The target is a DNA mimic protein DMP19 C-terminal domain-containing protein from Bacillaceae, possibly just one domain of it. Its binding site is a mostly helical surface that mixes hydrophobic, polar and acidic side chains. The binder is an 87-residue minibinder. All structures here are computer models, and every effect on binding is predicted from them rather than measured.

Target sequence: MTKLEKMSKDDIWNAVIQIISSNDYPTESKMLNELFIVFQYYSELESGGHESFFNWMQGDIEEVGVSDYLNDLIYVLVKIGANECAVIMKKYGYEMWQFFKALEAGEMVEDSFYQVIEIADREYYSQDGKLEQLLEEYFVKVYPQLINE

Starting binder: MRKKKINFSKILSFVLAGKSPSSQKTILEYFIKEKEIDEEDLEELIEEVKEKIESSTGDEERREKAEDILDILKERLEEARERRRRR

Here is the predicted structure of the unmutated complex.
């Protein structure tokens, strides 16, 4: 049995995280960039919802540009089968970002921002862990390619 | 010239995703070595973990993971300070 054939899903998960974290997004690799942003979306949604996502990812979003960043995130969510998450970002992503930036600029939009955040978070939470499962399956699928690049 | 500042929030995101306490420790120790995290960086990372703990009101499991990571970081900081004092 090869080392790869002996790895559990959790082993592969941990290995992929180490690989993508050893790179500084954005990179030259489209695959690494997609893995990075979809993982960060998952991780922040699991800890603090869409507010946490924008708070911690805003530097990357500003560096890449919100249009390109959100389109890339939506694309990879669809690619891995996370269509409900892709719908959330299609429906609310730009609106949440615009309110987030307006709030940081001192505009009085707290109620509007947290209203859209609550809706988006509720739609994510209603999926009851589907994104994690899809991400685990995707990591298993791409890991052989990732270690050969 | 100046290197780009280490993004500790992203590092913490990767560490907290570990599938066991031992995997989280392994991922964290990998980052400390690979990113050449020094005593000052450990102090900054500790502050980032404290922010995650303070913001984690509805996810007890993630909060507990963050508290475990904080304990590891404090131990590593004390080890770094002890090495400096012995020189």
């Amino acid at each position: 049995m090869t080392k790869l054939e002996k790895m559990s899903k959790d082993d592969i998960w941990n290995a992929v995280i180490q690989i993508i974290s050893s790179n500084d997004y954005p990179t030259e690799s489209k695959m690494l960039n997609e893995l990075f942003i979809v993982f960060q979306y998952y991780s922040e949604l699991e800890s603090g919802g869409h507010e946490s996502f924008f708070n911690w990812m805003q530097g990357d979003i500003e560096e890449v540009g919100v249009s390109d960043y959100l389109n890339d995130l939506i694309y990879v969510l669809v690619k891995i089968g996370a269509n409900e998450c892709a719908v959330i970002m299609k429906k609310y992503g730009y609106e949440m970002w615009q309110f987030f930036k307006a709030l940081e600029a001192g505009e009085m939009v707290e109620d509007s921002f947290y209203q859209v955040i609550e809706i988006a978070d509720r739609e994510y939470y209603s999926q009851d862990g589907k994104l994690e499962q899809l991400l685990e399956e995707y990591f298993v699928k791409v890991y052989p390619q990732l270690i050969n690049e | 010239m100046r290197k780009k500042k280490i993004n500790f929030s992203k590092i913490l995101s990767f560490v907290l995703a570990g599938k066991s306490p031992s995997s989280q420790k392994t991922i964290l120790e990998y980052f400390i070595k690979e990113k050449e995290i020094d005593e000052e960086d450990l102090e900054e990372l500790i502050e980032e973990v404290k922010e995650k703990i303070e913001s984690s009101t509805g996810d007890e499991e993630r909060r507990e993971k963050a508290e475990d990571i904080l304990d590891i970081l404090k131990e590593r900081l004390e080890e770094a300070r002890e090495r400096r004092r012995r020189r």

Mutations always refer to the binder. Each design is made from, and compared with, the baseline, meaning the best design so far.

Problem: Do K19H and Y30S together leave the binder's affinity intact?

Solution: No, predicted affinity drops. In the baseline, the binder's loop residue K19 lies against target D10 and W13 and forms a salt bridge with E136, while Y30 in helix 2 rests on target S22. The variant cannot be placed reliably. Histidine's shorter reach and weaker charge may matter, but the two mutations cannot be separated.

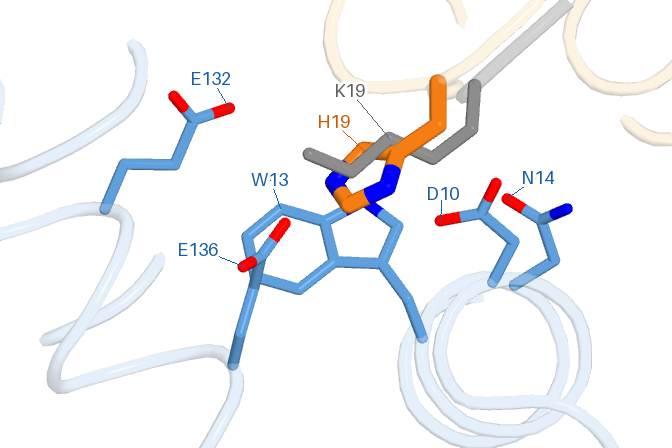
K19H is shown with the old side chain in gray, the new one in orange, and target D10, W13, N14, E132 and E136 in blue. In every panel, a dashed line is a polar contact in that particular model; the discussion ignores those that don't recur across predictions.

Problem: Would a variant with S13G, F14Q and K52D outcompete the baseline for the target?

Solution: No, it is predicted to lose. Binder F14 in helix 1 sits against target I20, S21 and F39, whereas S13 only grazes the target and K52 in helix 3 has no lasting contact. No dependable pose emerges. Putting a polar amide on a largely hydrophobic patch is one possible cause.

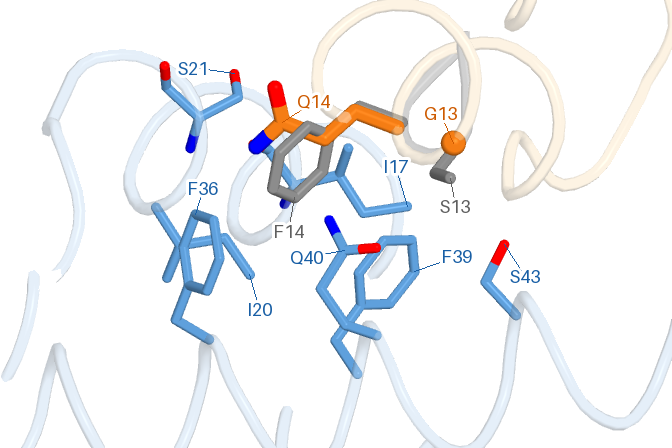
F14Q and S13G are laid onto the earlier design's pose, near target I17, I20, S21, F36, F39, Q40 and S43.

Problem: How do K35Y, G58I and D59T change affinity for the target?

Solution: They raise predicted affinity greatly, and this design becomes the baseline. The pose shifts, and two previously idle binder loop positions engage: I58 leans on target S47, and T59 hydrogen-bonds to both the backbone and side chain of target E46. Neutral threonine plausibly suits that acidic neighbor better than aspartate. Binder position 35 gives up its salt bridge to target D24, which binder K10 takes over.

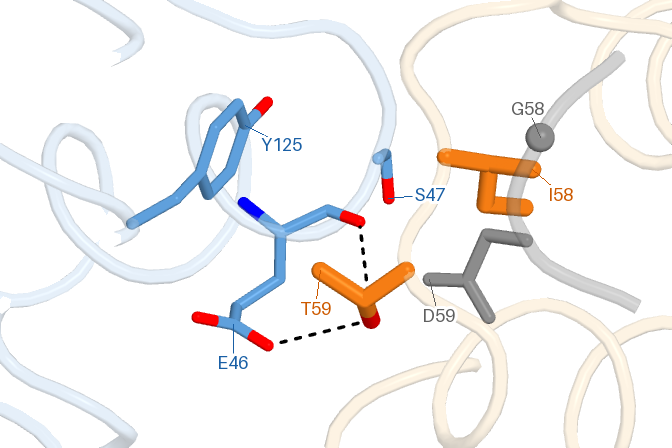
D59T and G58I appear with target E46, S47 and Y125.

Problem: True or false: F14L with K52P makes the binder weaker.

Solution: True, it is predicted to be much weaker. Binder F14 now nestles among target I17, I20, S21, F36 and F39, while K52 only brushes the target. The variant finds no convincing pose. Leucine may underfill the patch, or proline may disrupt helix 3.

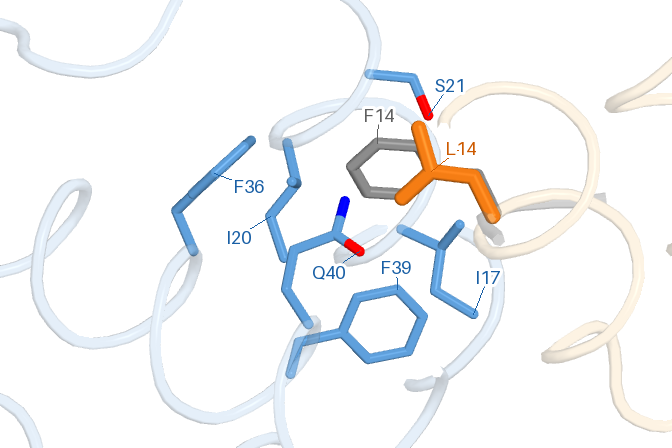
F14L is drawn among target I17, I20, S21, F36, F39 and Q40.

Problem: Rate G18S, F31W and K52L together as positive, negative or null for affinity.

Solution: Strongly negative, by prediction. Binder W31 in helix 2 rests on target S21 just as phenylalanine does, and positions 18 and 52 stay marginal. Farther off, hydrogen bonds from binder T57 to target Y125 and from T59 to the target E46 side chain disappear. Contacts at the mutated positions do not explain so large a drop.

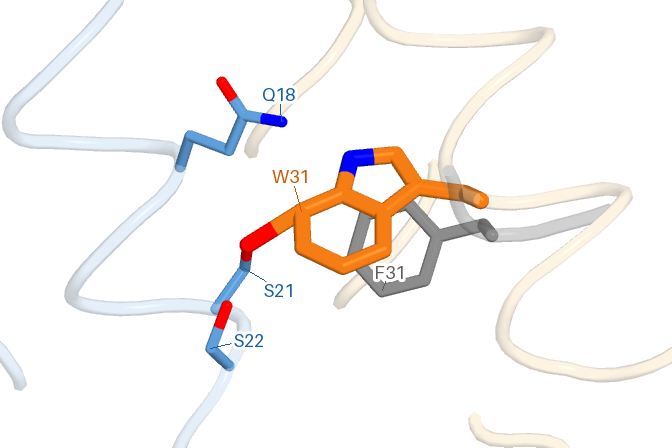
F31W is shown beside target Q18, S21 and S22.

Problem: Does affinity survive K10P, S13Y and G18A?

Solution: No, predicted affinity falls sharply. In the baseline, binder K10 pairs with target D24 and touches F36, S13 hydrogen-bonds to target Q40 and S43, and G18 is peripheral. The variant has no trustworthy pose. A proline within helix 1 and a bulky ring in place of serine could each be responsible.

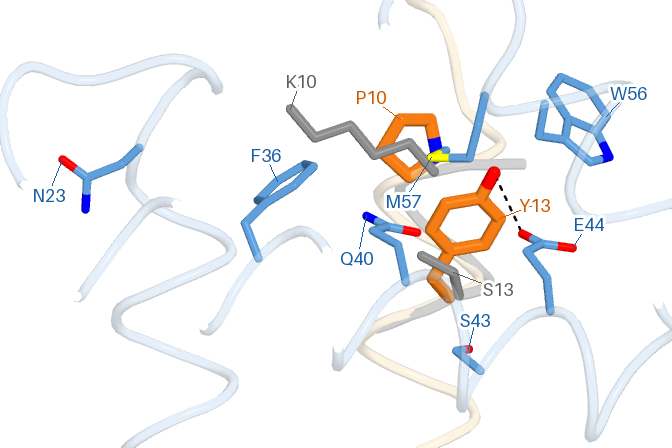
S13Y and K10P are shown with target N23, F36, Q40, S43, E44, W56 and M57.

Problem: Would the F31T variant outcompete the baseline?

Solution: No, it is expected to lose. Binder F31 covers target S21, but threonine makes no lasting contact. Binder I27 and Y30 pick up packing, while K10 loses target D24 and F14 loses target F36. The large ring may help seat the neighboring helix as well as its own.

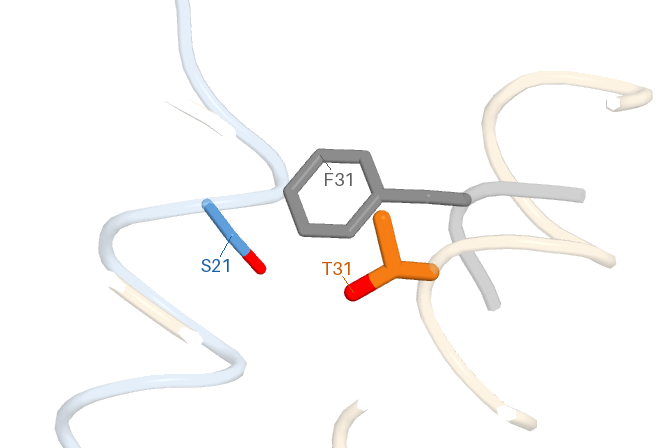
F31T appears next to target S21.

Problem: How does S9H change affinity for the target?

Solution: It raises predicted affinity, and H9 joins the baseline. Serine at this helix 1 position hydrogen-bonds to and rests on target W56. Histidine does both and extends the same interactions to target E44. Its larger, polar ring apparently spans the two, outweighing the lost contacts of binder F14 with target F36 and binder K19 with target N14.

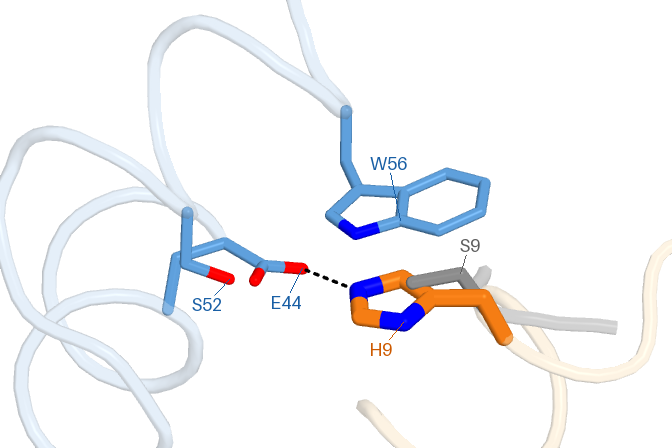
S9H is drawn with target E44, S52 and W56.

Problem: True or false: A17Q with E61R weakens binding.

Solution: True, predicted binding is far weaker, although both changes look helpful locally. Binder Q17 in helix 1 keeps alanine's contacts with target W13 and F39 and adds Y42. In helix 4, R61 turns repulsion from target E132 into a salt bridge. However, binder H9 loses its hydrogen bond to target W56, and T57 those to target G48 and Y125. One of the larger side chains may be displacing the binder.

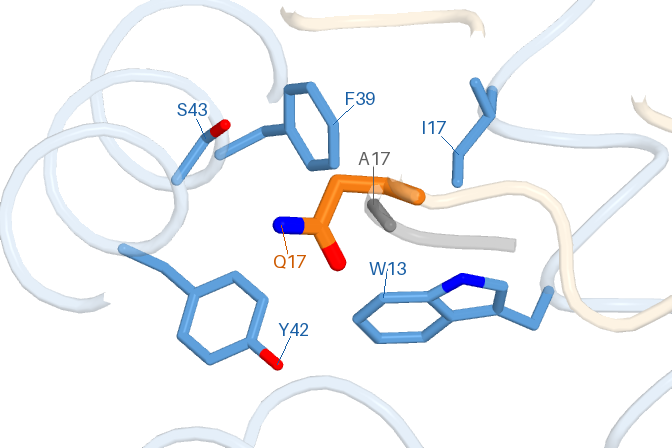
A17Q is shown among target W13, I17, F39, Y42 and S43.

Problem: Is K19I positive, negative or null for affinity?

Solution: Negative, as modelled. Isoleucine preserves binder K19's packing on target D10 and W13 but forfeits its salt bridges to E132 and E136. Binder K65 picks up target E132, evidently without making up the loss. The position seems to need a charged tip as well as a hydrocarbon stem.

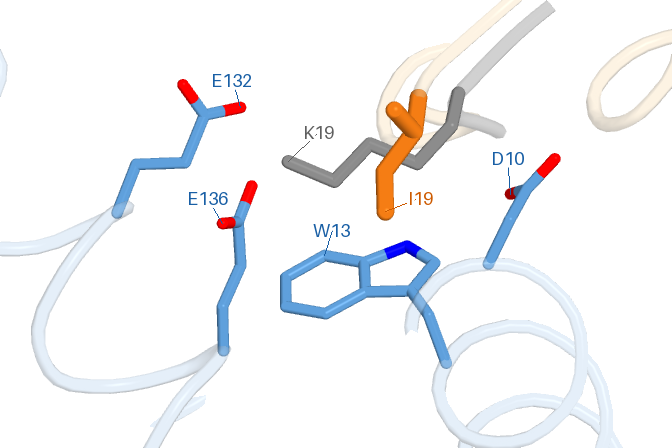
K19I appears with target D10, W13, E132 and E136.

Problem: Do S13L, T26E and K65G leave affinity intact?

Solution: No, computed affinity drops steeply. Binder L13 trades serine's hydrogen bonds to target Q40 and S43 for packing on S43 and E44. Positions 26 and 65 lose their faint contacts, and binder T59 and R62 shed hydrogen bonds too. Glycine may also loosen helix 4, though no single cause is isolated.

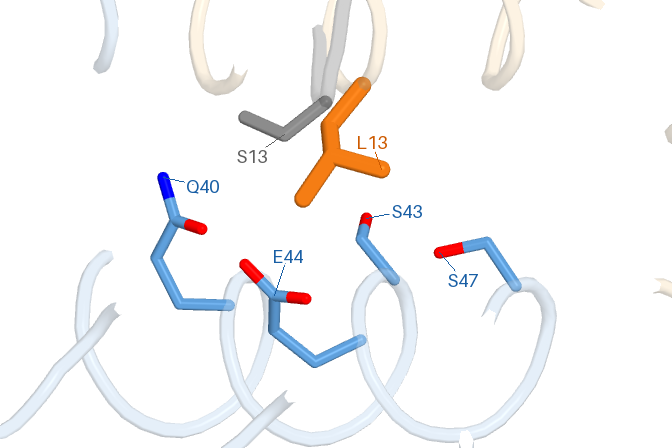
S13L, from the triple mutant, is shown with target Q40, S43, E44 and S47.

Problem: Would S13L alone outcompete the baseline?

Solution: No, it is predicted to lose, though by less than the triple mutant. Binder L13 keeps the backbone hydrogen bond to target S43 and presses on S43 and E44, but cannot replace serine's bond to Q40. This polar spot seems to prefer a small hydroxyl side chain to added hydrophobic bulk.

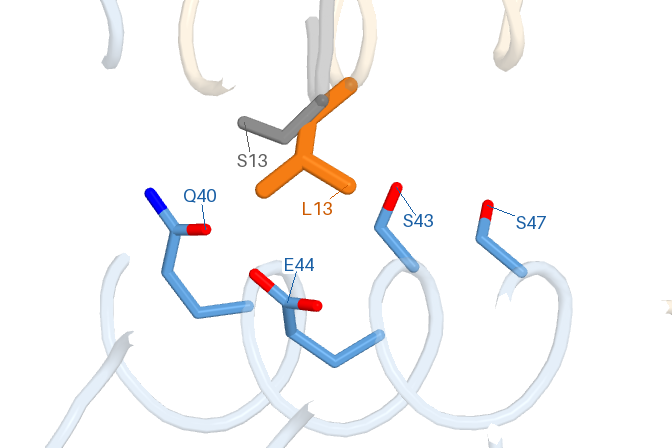
S13L on its own is shown with target Q40, S43, E44 and S47.

Problem: What does F31L do to affinity?

Solution: It lowers predicted affinity. Leucine only skims target S21, where phenylalanine makes firm contact, and new contacts from binder I27 and Y30 do not compensate. Together with F31T, this suggests that the position needs the ring's reach, and that hydrophobicity alone is insufficient.

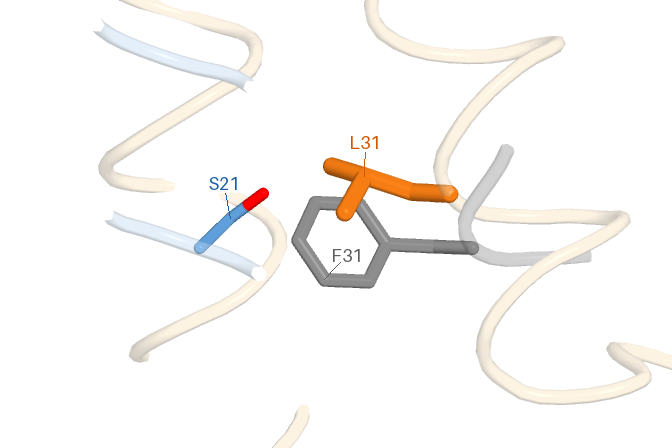
F31L is drawn beside target S21.

Problem: True or false: F14M with K19R makes a weaker binder.

Solution: True, a much weaker one in the prediction. Binder R19 retains lysine's contacts and adds a salt bridge to target D10. M14 keeps target I20 and F39 but loses I17 and S21. Poorer coverage of that patch is the likelier cause, although arginine is not tested alone.

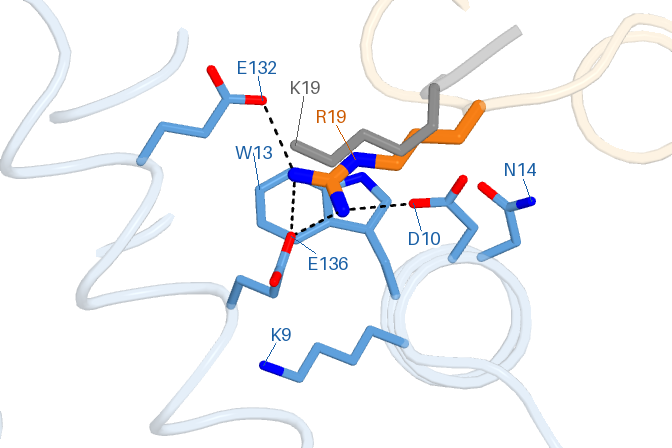
K19R appears with target K9, D10, W13, N14, E132 and E136.

Problem: Rate the combination of K10A, F14Y, I27W and R62L for affinity.

Solution: It is predicted to be strongly negative. Binder A10 cannot pair with target D24, and Y14 loses target I20. L62 still lies on target E46 and S47 but lacks arginine's hydrogen bonds to S43 and S47. W27 gains packing on target N14 and I17, while binder S13 loses its hydrogen bonds. The blame cannot be assigned to any one mutation.

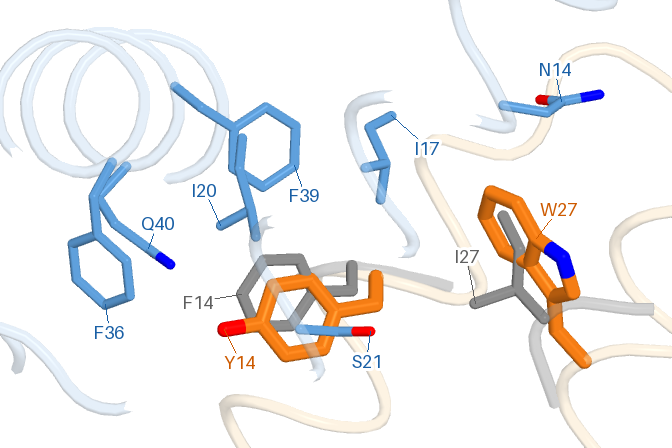
F14Y and I27W are shown with target N14, I17, I20, S21, F36, F39 and Q40.

Problem: Do T26E, T57K, E61K and R62M leave affinity intact?

Solution: Predicted affinity actually increases, and all four enter the baseline. In the binder's loop, K57 gives up threonine's hydrogen bond to target G48 but forms salt bridges with E118 and D121 and lies along Y125. K61 replaces a repulsive glutamate and pairs with target E132. M62 keeps arginine's packing without its hydrogen bonds, and E26 remains peripheral. Better charge matching is a plausible explanation, though the gain belongs to the set.

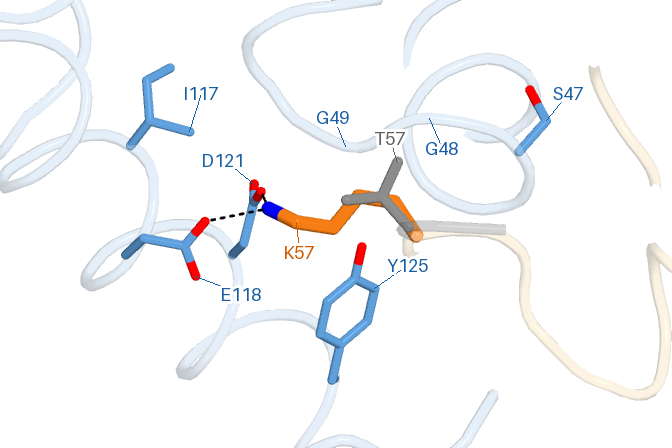
T57K is drawn with target S47, G48, G49, I117, E118, D121 and Y125.

Problem: Would a variant with Y30N and S55N outcompete the baseline?

Solution: Yes, it is predicted to win, and it becomes the baseline. Binder Y30 only grazes target S21 and S22, whereas N30 hydrogen-bonds to target Q18. In the binder's loop, N55 loses serine's bond to the target S47 backbone. The new amide pairing may outweigh that loss, but neither mutation is tested alone.

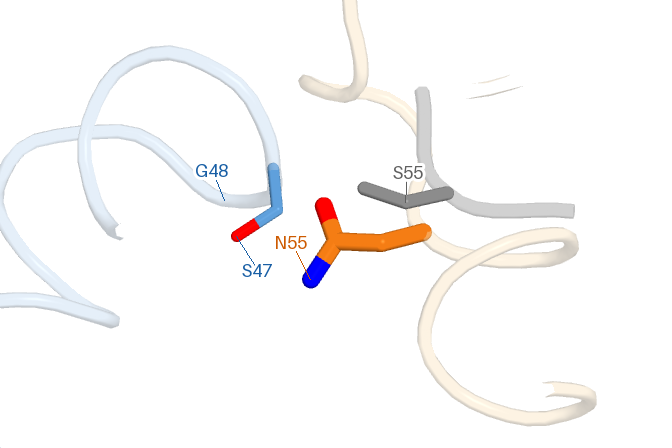
S55N appears beside target S47 and G48.

Problem: How do E26A, E48P, K57R and I58F change affinity?

Solution: They lower predicted affinity greatly. Binder R57 keeps the salt bridge to target D121 and gains a backbone bond to S47, but loses E118, G48 and Y125. F58 touches target S47 much as isoleucine does, A26 and P48 make no lasting contact, and binder T59 loses part of its bonding to target E46. The loop may be unsettled by its own mutations or by proline in helix 3.

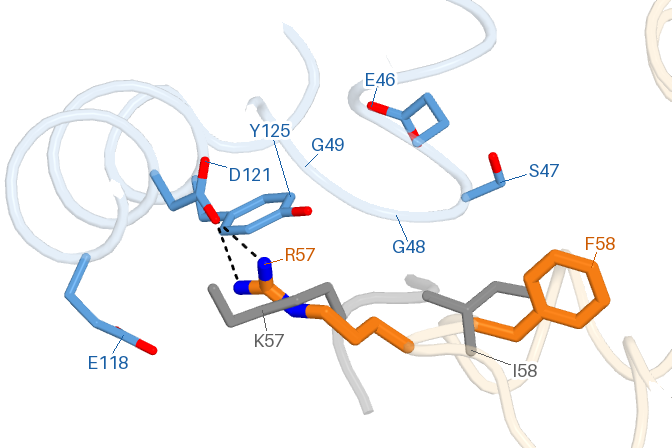
K57R and I58F are shown with target E46, S47, G48, G49, E118, D121 and Y125.

Problem: True or false: F14Q alone makes the binder weaker.

Solution: True, modelled binding weakens. Glutamine still touches target I17, S21 and F39 but loses I20 and F36. Binder H9, S13 and K19 also lose contacts, which suggests that the phenyl ring both fills the patch and holds helix 1 in position.

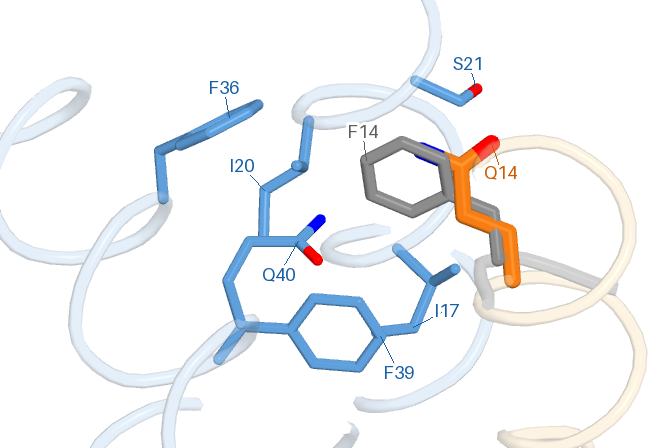
F14Q is drawn among target I17, I20, S21, F36, F39 and Q40.

The best design overall carries S9H, T26E, Y30N, K35Y, S55N, T57K, G58I, D59T, E61K and R62M. Its interface is modelled with confidence, and it is predicted to bind far better than the starting binder.

Final binder: MRKKKINFHKILSFVLAGKSPSSQKEILENFIKEYEIDEEDLEELIEEVKEKIENSKITEKMREKAEDILDILKERLEEARERRRRR

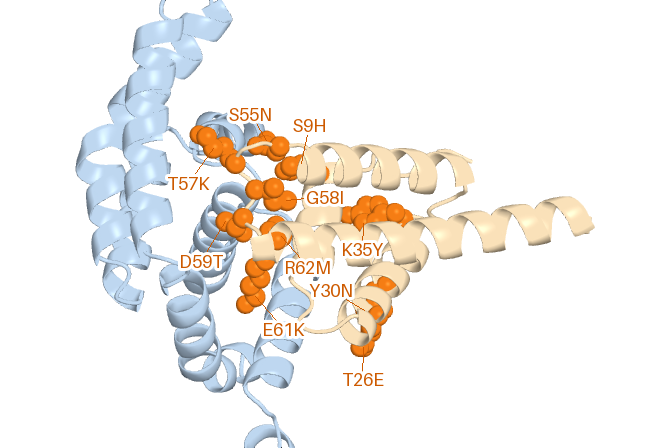
The whole final complex shows the target in pale blue, the binder in pale orange, and side chains that differ from the start as orange spheres.

For this target, the predictions favor a hydrophobic anchor supported by polar and positive side chains. Phenylalanine at binder position 14 covers target I17, I20, F36 and F39, and every design replacing it fares worse, though only glutamine is tested alone. Binder position 31 also favors phenylalanine, against target S21. Single mutations support histidine at binder position 9 for target E44 and W56, serine at 13 for target Q40, and lysine at 19 for target E132 and E136.

Combined mutations give less direct support for binder lysines at 57 and 61, facing target E118, D121 and E132. The same holds for threonine at 59 bonding to target E46, isoleucine at 58 and methionine at 62 packing on target S47, and asparagine at 30 meeting target Q18.

The predictions argue against shrinking the two phenylalanines, putting hydrophobic residues at binder positions 13 or 19, and pointing acidic side chains at the target's acidic patch. Helical prolines and added bulk at binder position 17 appear only in losing combinations and deserve caution. An extra contact is no guarantee of better predicted binding, especially when it comes at the cost of hydrogen bonds elsewhere.